# Mutating a two-helix minibinder against PACRG-like protein

The binder covered a mostly helical surface of the target, a bilaterian PACRG-like protein. Lysines and arginines surrounded a nonpolar patch there, which ran from a methionine and a leucine to a proline-containing loop. All structures and outcomes here were computed, and none was measured.

Target sequence: MSSGTQMKAKTAAQKSKTSSPLPCSPEPAIKPQPKPSDKLNPKTIDPFAAPSRTSAFAATYAKGGIPCRLMHGSVKHRLHWECPPETVPFDPLLVTLAEGLRETKHPYTFVSKEGFKELLLTEGADEKAIPLLPRLVPVLKAALAHSDDEVFERGLDAVVQLSAAVGPSLNDHLKHLLTNLARRLMDKKFREKITVALQKLEQYGGKTTVTIIKSKIPTYCSVFP

Starting binder, 63 residues: QEKEEEIRDLRRLIRMYRRALRKLQRKLAKAKGNSKEARELREDIRFVRRFIRALERELAALQ

Predicted complex (target, then binder):
Amino acid sequence: MSSGTQMKAKTAAQKSKTSSPLPCSPEPAIKPQPKPSDKLNPKTIDPFAAPSRTSAFAATYAKGGIPCRLMHGSVKHRLHWECPPETVPFDPLLVTLAEGLRETKHPYTFVSKEGFKELLLTEGADEKAIPLLPRLVPVLKAALAHSDDEVFERGLDAVVQLSAAVGPSLNDHLKHLLTNLARRLMDKKFREKITVALQKLEQYGGKTTVTIIKSKIPTYCSVFP
Amino acid sequence: QEKEEEIRDLRRLIRMYRRALRKLQRKLAKAKGNSKEARELREDIRFVRRFIRALERELAALQ
């Protein structure tokens, strides 16, 4: 029989705080910082350079300024948007996502490429993206000039996605991007992918795109009637 | 002017492809004569030579 009812345990004593019951749930050990040997790996960010060369994408991502994130726990990677992407302003986000195409670390690579793609697939994307072309094109050009093949490939995909969204409005900017595609045609690894991308640029940009492409890639042959 | 920029761009591409051609020719000189590598290098050299000639024609048309 409990006798706890009698007591003046209800007296307003007092209260030292109850002690904290349990430590916080254990987190996995934080991964070690990059070691000096990591800077010999060409795909590893140089630990001595990384803090002074944080991109606008990485800085914005760290502050929670990217309104989409990798869906956790899924077998298949997906983006989760905090608000419907068709409601999201493109300035500066689309430019920031394009800057993230040069990132080489997960999840930056996924969030930047998929976020850029999904914004450009929204209704009205052309009206939102066209004013940003002078800022987007230099960033995409830098991705196409990058020494990392995966960065080049994401940059190429992004140019095609931009072309699909804005159509002929890209034409005045296209020759600057084409120089960096022409440079990579010597790489057998990318020759077919670049050729397919050029065909898509013609499809989306219209017939005048053939003349523009040939100004830098004179061996290009149109496949459209 | 826009024409001058195009000329500069074509010249840069031609120089880059000429350097690439020399690199491919050096690799071919070291490759075994009938190997898969040698055949692929010859194909790459043909592509690069054709591309350089096409760029040179474009450059000449602007001048």
């Amino acid at each position: 029989m409990s006798s706890g009812t009698q007591m003046k345990a209800k007296t307003a004593a007092q209260k030292s705080k109850t002690s904290s019951p349990l430590p916080c749930s254990p987190e996995p050990a934080i991964k070690p910082q990059p070691k000096p040997s990591d800077k010999l790996n060409p795909k590893t960010i140089d630990p001595f350079a990384a803090p002074s060369r944080t991109s606008a994408f990485a800085a914005t991502y760290a502050k929670g300024g990217i309104p989409c994130r990798l869906m956790h726990g899924s077998v298949k990677h997906r983006l989760h948007w905090e608000c419907p992407p068709e409601t999201v302003p493109f300035d500066p986000l689309l430019v920031t996502l394009a800057e993230g195409l040069r990132e080489t670390k997960h999840p930056y690579t996924f969030v930047s490429k998929e976020g850029f793609k999904e914004l450009l697939l929204t209704e009205g994307a052309d009206e939102k993206a066209i004013p940003l072309l002078p800022r987007l094109v230099p960033v995409l050009k830098a991705a196409l000039a990058h020494s990392d093949d995966e960065v080049f490939e994401r940059g190429l995909d992004a140019v095609v996605q931009l072309s699909a969204a804005v159509g002929p409005s890209l034409n005045d900017h296209l020759k600057h991007l084409l120089t960096n595609l022409a440079r990579r045609l010597m790489d057998k690894k990318f020759r077919e992918k670049i050729t397919v991308a050029l065909q898509k640029l013609e499809q989306y940009g219209g017939k005048t795109t053939v003349t523009i492409i040939k100004s830098k890639i004179p061996t290009y042959c149109s496949v459209f009637p | 002017q826009e024409k001058e920029e195009e000329i500069r761009d074509l010249r840069r591409l031609i120089r880059m492809y000429r350097r690439a051609l020399r690199k491919l020719q050096r690799k071919l000189a070291k490759a075994k004569g009938n190997s898969k590598e040698a055949r692929e290098l010859r194909e790459d050299i043909r592509f690069v030579r054709r591309f350089i000639r096409a760029l040179e024609r474009e450059l000449a048309a602007l001048q």

The binder's helix 1 lay along the target's Thr179, Ala182, Arg183 and Met186, with salt bridges to Lys175 and Lys216. Helix 2 met the target's Leu185, Lys188, Arg191 and the loop from Ile217 to Thr219. Throughout, residues numbered 175 or above are the target's, and the rest are the binder's.

## 1. E6D

The predicted affinity conferred by E6D far exceeded that of the starting design. In helix 1, Glu6 had formed a salt bridge with the target's Lys175. Asp6 kept it, packed against that lysine and also paired with Lys216, while the binder's Asp9 gained a hydrogen bond to Thr179 and packing against Lys216. The shorter side chain probably placed its charge better between the lysines. This variant became the running best.

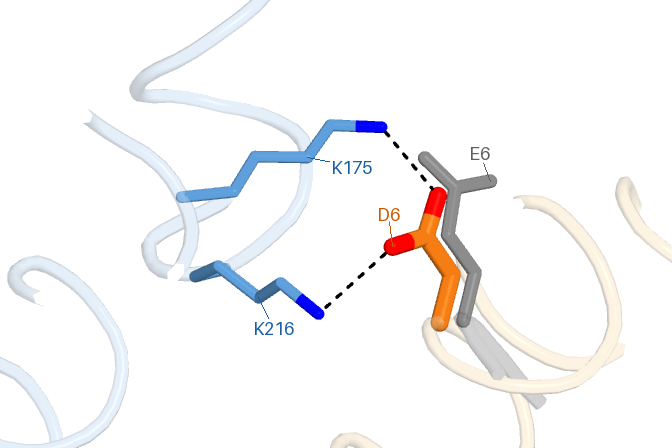
E6D beside Lys175 and Lys216, with the old side chain gray, the new one orange and the target's residues blue. Throughout, dashed lines are the polar contacts of just the one model drawn; the text counts only contacts that most of the models share.

## 2. M16L and F51W

Benchmarked against the running best, the M16L/F51W variant ranked far lower for predicted binding. Met16 in helix 1 had rested on the target's Arg183 and Met186, and Phe51 in helix 2 on Leu185 and the loop. The variant had no reliable pose. Branched leucine may have fitted poorly, or tryptophan may have been too large, but their effects could not be separated.

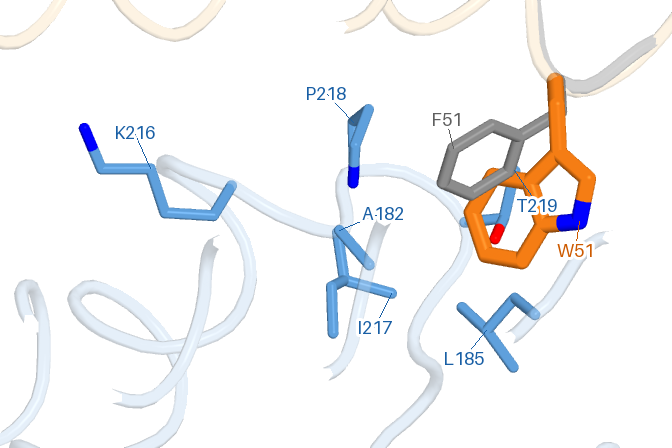
F51W, laid onto the earlier design's pose, near the target's Leu185, Ile217, Pro218 and Thr219.

## 3. L13M and L55K

The L13M/L55K variant's modelled binding fell far short of the running best. Leu13 in helix 1 had packed against the target's Thr179, Ala182 and Arg183, and Leu55 in helix 2 against Pro218. No dependable placement emerged. Methionine is more flexible than leucine, and lysine brought positive charge toward an already basic surface, so either could have contributed.

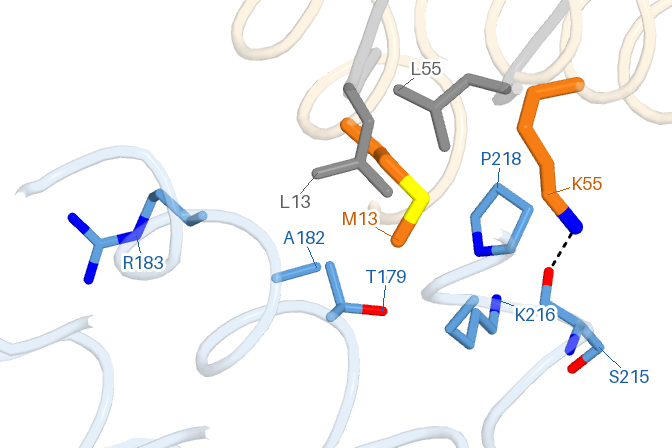
L13M and L55K with the target's Thr179, Ala182, Arg183 and Pro218.

## 4. F47Y

The F47Y change was predicted to hurt binding badly. Phe47 in helix 2 had lain against the target's Leu185 and Arg191, whereas Tyr47 kept only Arg191. The added hydroxyl probably suited the nonpolar surroundings poorly and shifted the ring off the leucine.

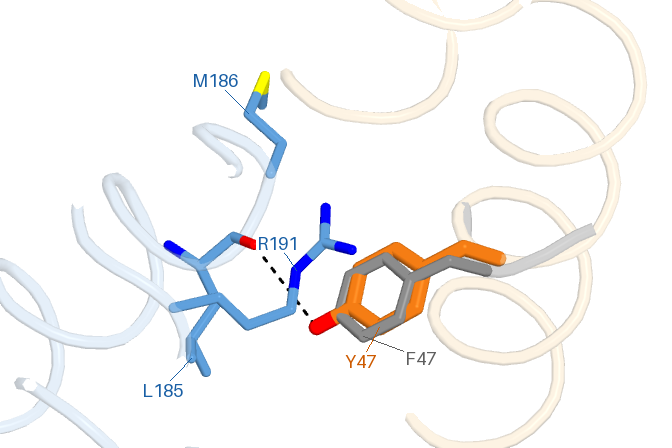
F47Y beside the target's Leu185, Met186 and Arg191.

## 5. L55E

The computed affinity with L55E trailed far behind that of the running best. Glu55 still touched the target's Pro218, as leucine had. However, the binder's Phe51 lost Leu185 and Thr219, and Asp9 lost its hydrogen bond to Thr179. A carboxylate is a poor partner for a proline ring, and it seemed to unsettle the neighboring packing.

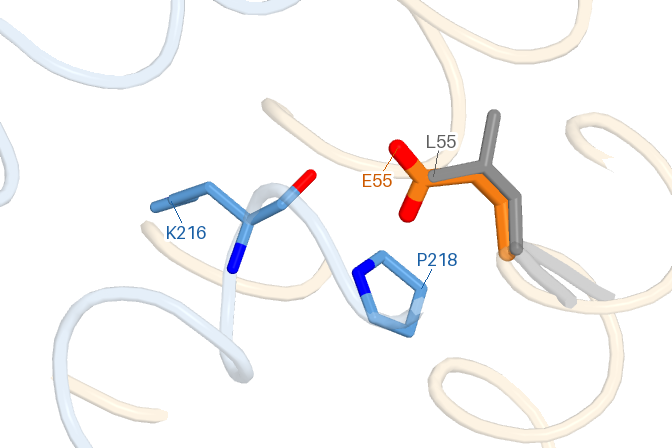
L55E near the target's Lys216 and Pro218.

## 6. Y17F and A54I

Set against the running best, the Y17F/A54I variant ranked much lower for expected binding. Tyr17 in helix 1 had hydrogen-bonded to the target's backbone at Ala182 and Met186 and packed on Met186, while Ala54 in helix 2 had touched Pro218. The variant could not be positioned with confidence. Phenylalanine lacks the hydroxyl for those bonds, and isoleucine may have crowded the proline, but neither was tested alone.

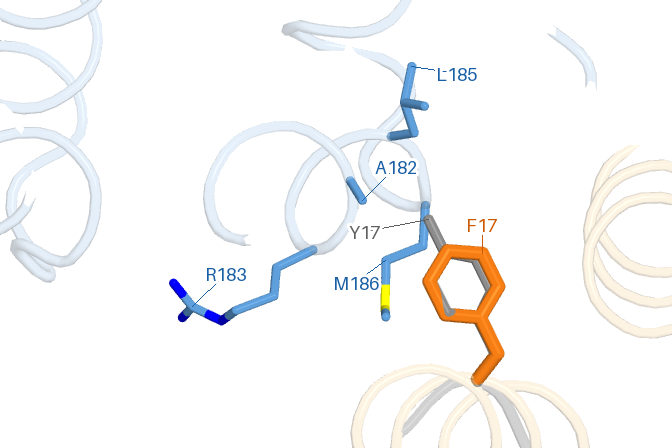
Y17F, laid onto the earlier design's pose, near the target's Ala182 and Met186.

## 7. E58D

The E58D variant greatly underperformed the running best in predicted binding. Glu58, late in helix 2, had only grazed the target's Lys214, Ser215 and Pro218, and Asp58 still brushed Lys214 and Pro218. So small a contact change did not explain the drop, although aspartate's weaker preference for helices may have mattered.

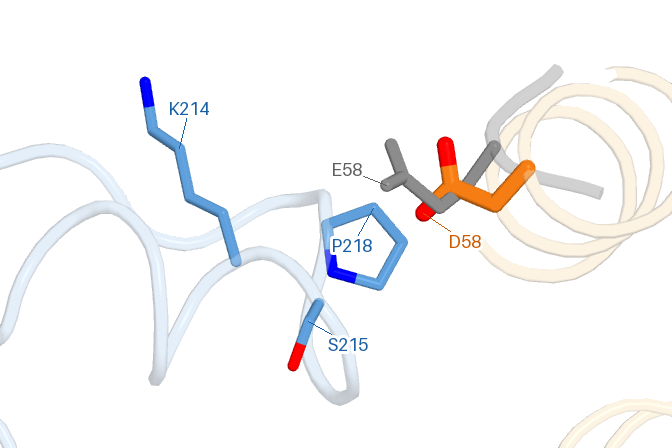
E58D near the target's Lys214, Ser215 and Pro218.

## 8. D9N and F51Y

Together, D9N and F51Y weakened modelled binding sharply. Asp9 had formed a salt bridge with the target's Lys216 and a hydrogen bond with Thr179, and Phe51 had nestled between Leu185 and the loop. No trustworthy pose was found. Asparagine removed the charge and tyrosine added a polar group to a nonpolar site, both plausible causes.

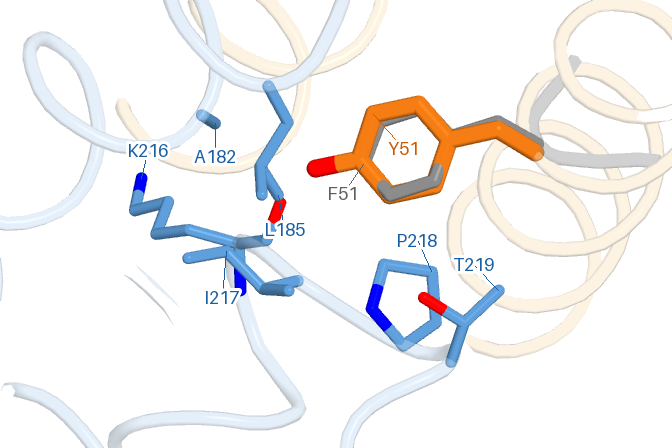
F51Y, laid onto the earlier design's pose, near the target's Leu185, Ile217, Pro218 and Thr219.

## 9. E2K

The affinity predicted for E2K lay far below that of the running best. Glu2, at the start of helix 1, had paired with the target's Lys175, and the variant had no well-defined placement. Reversing the charge probably turned attraction into repulsion.

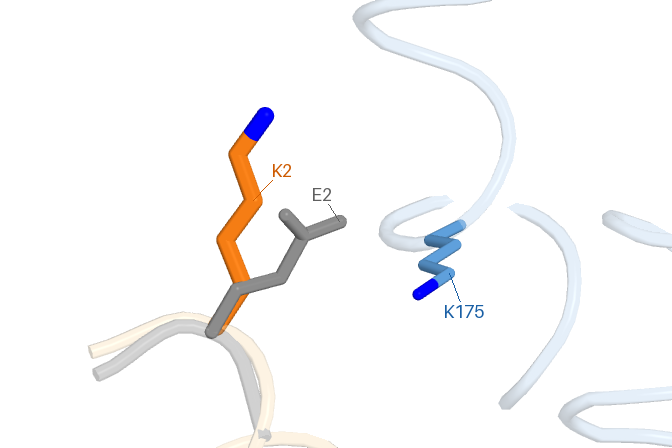
E2K, laid onto the earlier design's pose, beside the target's Lys175.

## 10. A20L

Compared with the running best, the A20L variant ranked lower for computed binding. Like alanine, Leu20 in helix 1 packed on the target's Met186. The binder's Phe47 gained contact with that methionine, but Met16 lost it. The extra bulk apparently rearranged the packing without improving it.

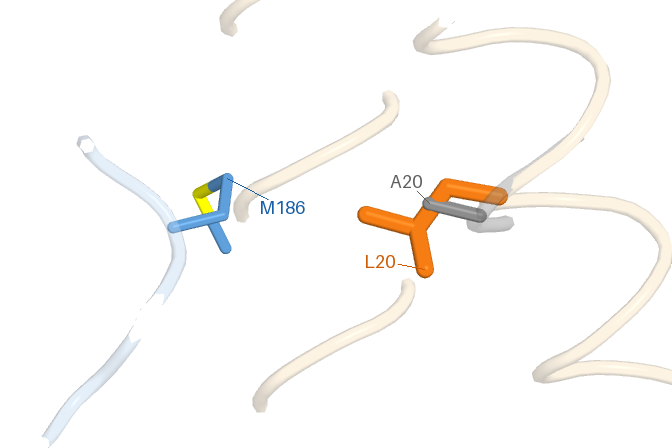
A20L beside the target's Met186.

## 11. F51M and A54F

The F51M/A54F variant's expected binding was much poorer than that of the running best. Phe51 and Ala54 had both met the target's loop at Pro218, with Phe51 also reaching Leu185. The variant's pose was uncertain. Methionine may not have filled the space the ring left, or Phe54 may have been too bulky beside the proline.

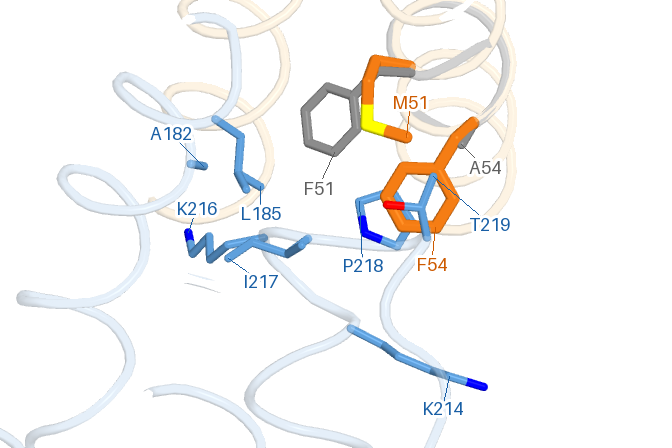
F51M and A54F, laid onto the earlier design's pose, near the target's Leu185, Ile217, Pro218 and Thr219.

## 12. Y17K

The Y17K change was computed to hurt binding severely. Tyr17 had supplied a ring against the target's Met186 and hydrogen bonds to its backbone, and with lysine no credible pose remained. Both replacements tried here removed the hydroxyl, which suggested that those bonds mattered, though lysine also lost the ring and added charge near Arg183.

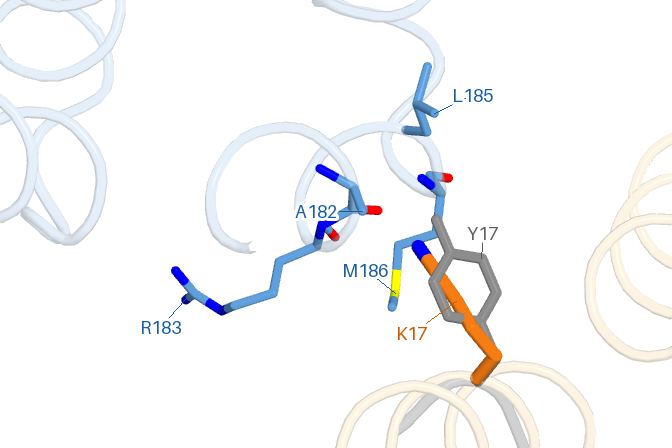
Y17K, laid onto the earlier design's pose, near the target's Ala182, Arg183 and Met186.

## 13. L13D

The modelled affinity with L13D fell far below that of the running best. Leu13 had covered the target's Ala182 and its neighbors Thr179 and Arg183, while the aspartate variant could not be placed reliably. Despite the nearby arginine, this spot seemed to need a fitted nonpolar side chain, and burying a carboxylate is costly.

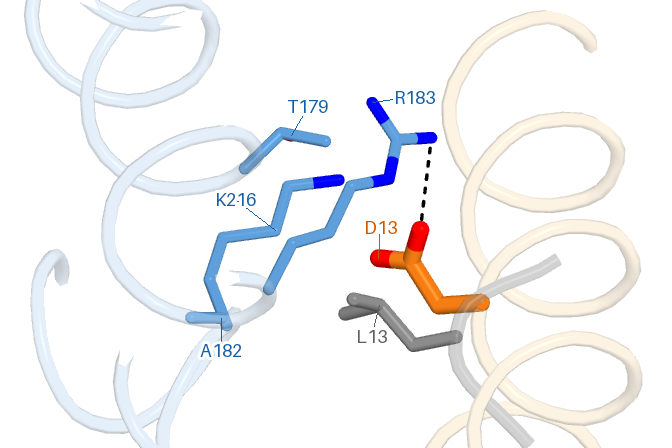
L13D with the target's Thr179, Ala182, Arg183 and Lys216.

## 14. M16F

Benchmarked against the running best, the M16F variant ranked far higher for predicted binding. Phe16 packed against the target's Arg183 and Met186, just as methionine had. A flat, rigid ring can lie well against both arginine and methionine, which may explain the gain. It came even though the binder's Asp9 lost its hydrogen bond to Thr179 and Leu13 lost its packing there. This variant, carrying E6D and M16F, became the running best.

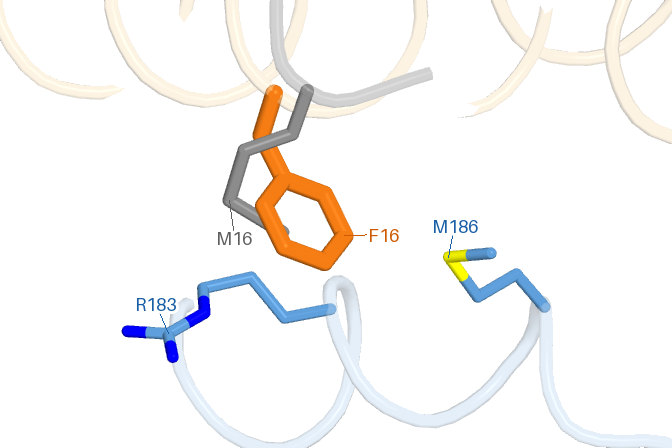
M16F beside the target's Arg183 and Met186.

## 15. A20G and L24F

The A20G/L24F variant outperformed the running best in computed binding. Ala20 had packed on the target's Met186, which Gly20 hardly reached. One helical turn further on, Leu24 had made no persistent contact, but Phe24 now lay against Met186. The binder's Glu40 also gained a backbone hydrogen bond to Lys188. Glycine may have made room for the ring, although neither mutation could be credited alone. Both were carried into the new running best.

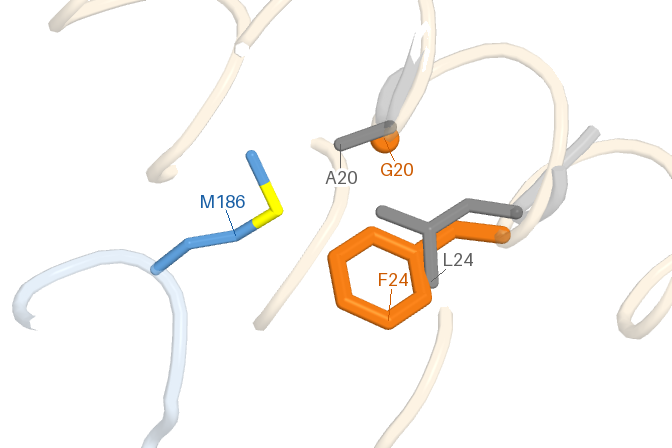
A20G and L24F beside the target's Met186.

## 16. E40S

The E40S change was about neutral for predicted binding. In helix 2, Ser40 kept the backbone hydrogen bond that Glu40 had made with the target's Lys188 and added a hydrogen bond through its side chain. That bond may have offset the lost charge, or neither may have mattered much. The running best kept Glu40.

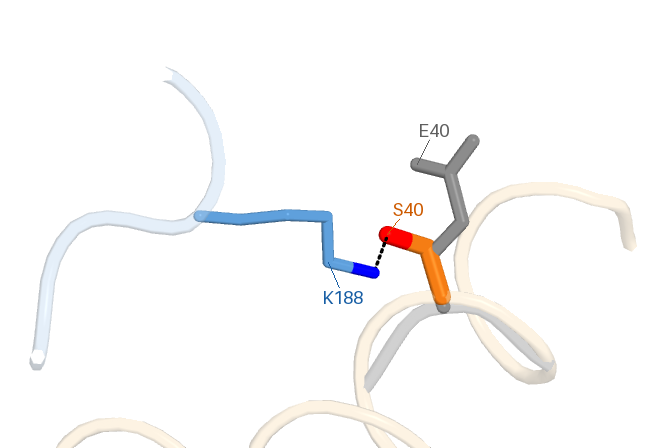
E40S beside the target's Lys188.

## 17. V48A and R50L

The expected affinity with V48A and R50L roughly equalled that of the running best. In helix 2, Val48 had skimmed the target's Met186 and Arg50 had packed on Thr219. Neither replacement held a lasting contact, and Glu40's backbone bond to Lys188 disappeared. These contacts appeared to be peripheral, and the mutations were not kept.

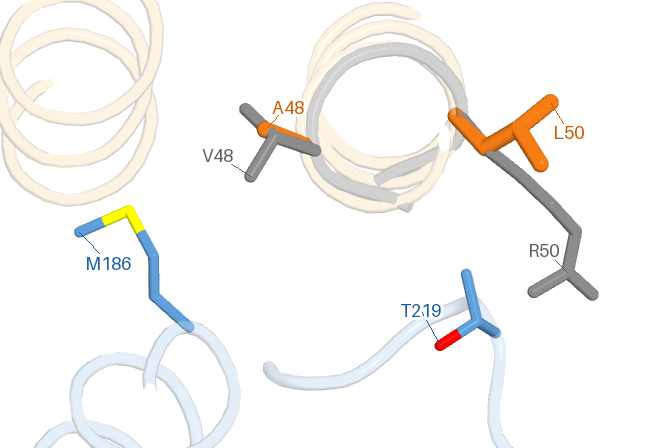
R50L and V48A with the target's Thr219 and Met186.

## 18. L13F

Set beside the running best, the L13F variant ranked far lower for modelled binding. Phe13 retained leucine's contacts with the target's Ala182 and Arg183, and the binder's Phe51 picked up Pro218. However, Asp6 lost its salt bridge to Lys216, Asp9 its packing on Thr179, and Glu40 its backbone bond to Lys188. The larger ring probably nudged helix 1 out of position, so nonpolar character alone did not seem enough here.

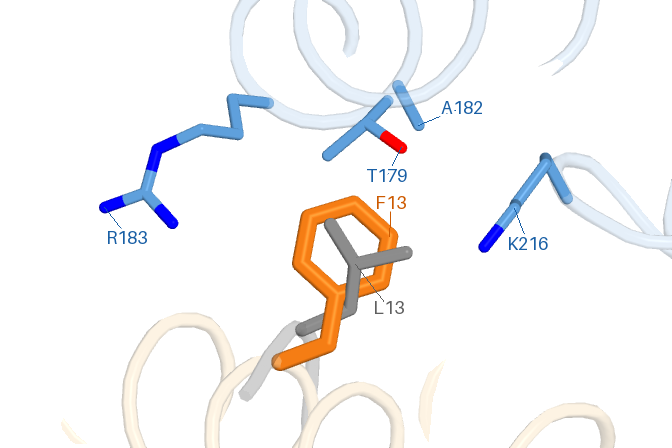
L13F with the target's Thr179, Ala182, Arg183 and Lys216.

## The final design

The best design overall was variant 15, which carried E6D, M16F, A20G and L24F. Its predicted binding was far better than that of the starting design, and its interface was modelled with confidence.

Final binder: QEKEEDIRDLRRLIRFYRRGLRKFQRKLAKAKGNSKEARELREDIRFVRRFIRALERELAALQ

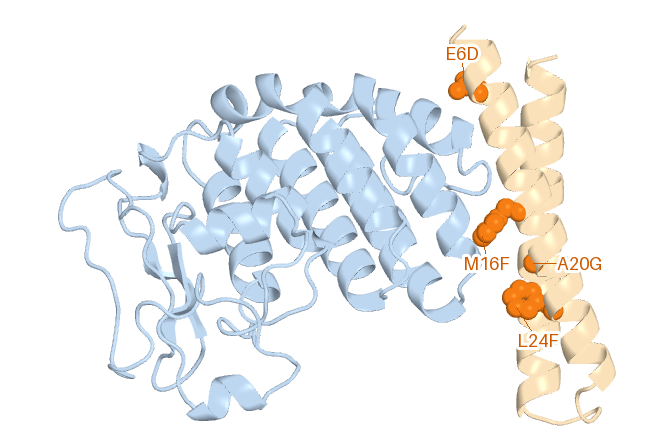
The whole final complex, with the target pale blue, the binder pale orange and the side chains that differ from the start as orange spheres.

## What this target wants from a binder

The predictions favored acidic side chains facing the target's basic rim. The binder's Glu2, Asp6 and Asp9 met Lys175 and Lys216, with aspartate much preferred to glutamate at position 6. Glu43 and Asp44 paired with Lys188, and Asp44 also with Arg191, though neither was varied.

In the center, they favored closely fitted nonpolar and aromatic side chains. Leu13 covered the target's Ala182, Phe16 lay on Arg183 and Met186, and Tyr17 bonded to the backbone. Phe24, introduced with Gly20, added packing on Met186. On helix 2, Phe47 and Phe51 covered Leu185, while Ala54 and Leu55 met Pro218. The preferences at positions 9, 51 and 54 were less certain, because these were changed only alongside other mutations.

Positions 40, 48 and 50 tolerated the changes tried. The predictions argued against lysine at 2 or 17, aspartate at 58, a hydroxyl on the ring at 47, charge at 13 or 55, and added bulk at 13 or 20.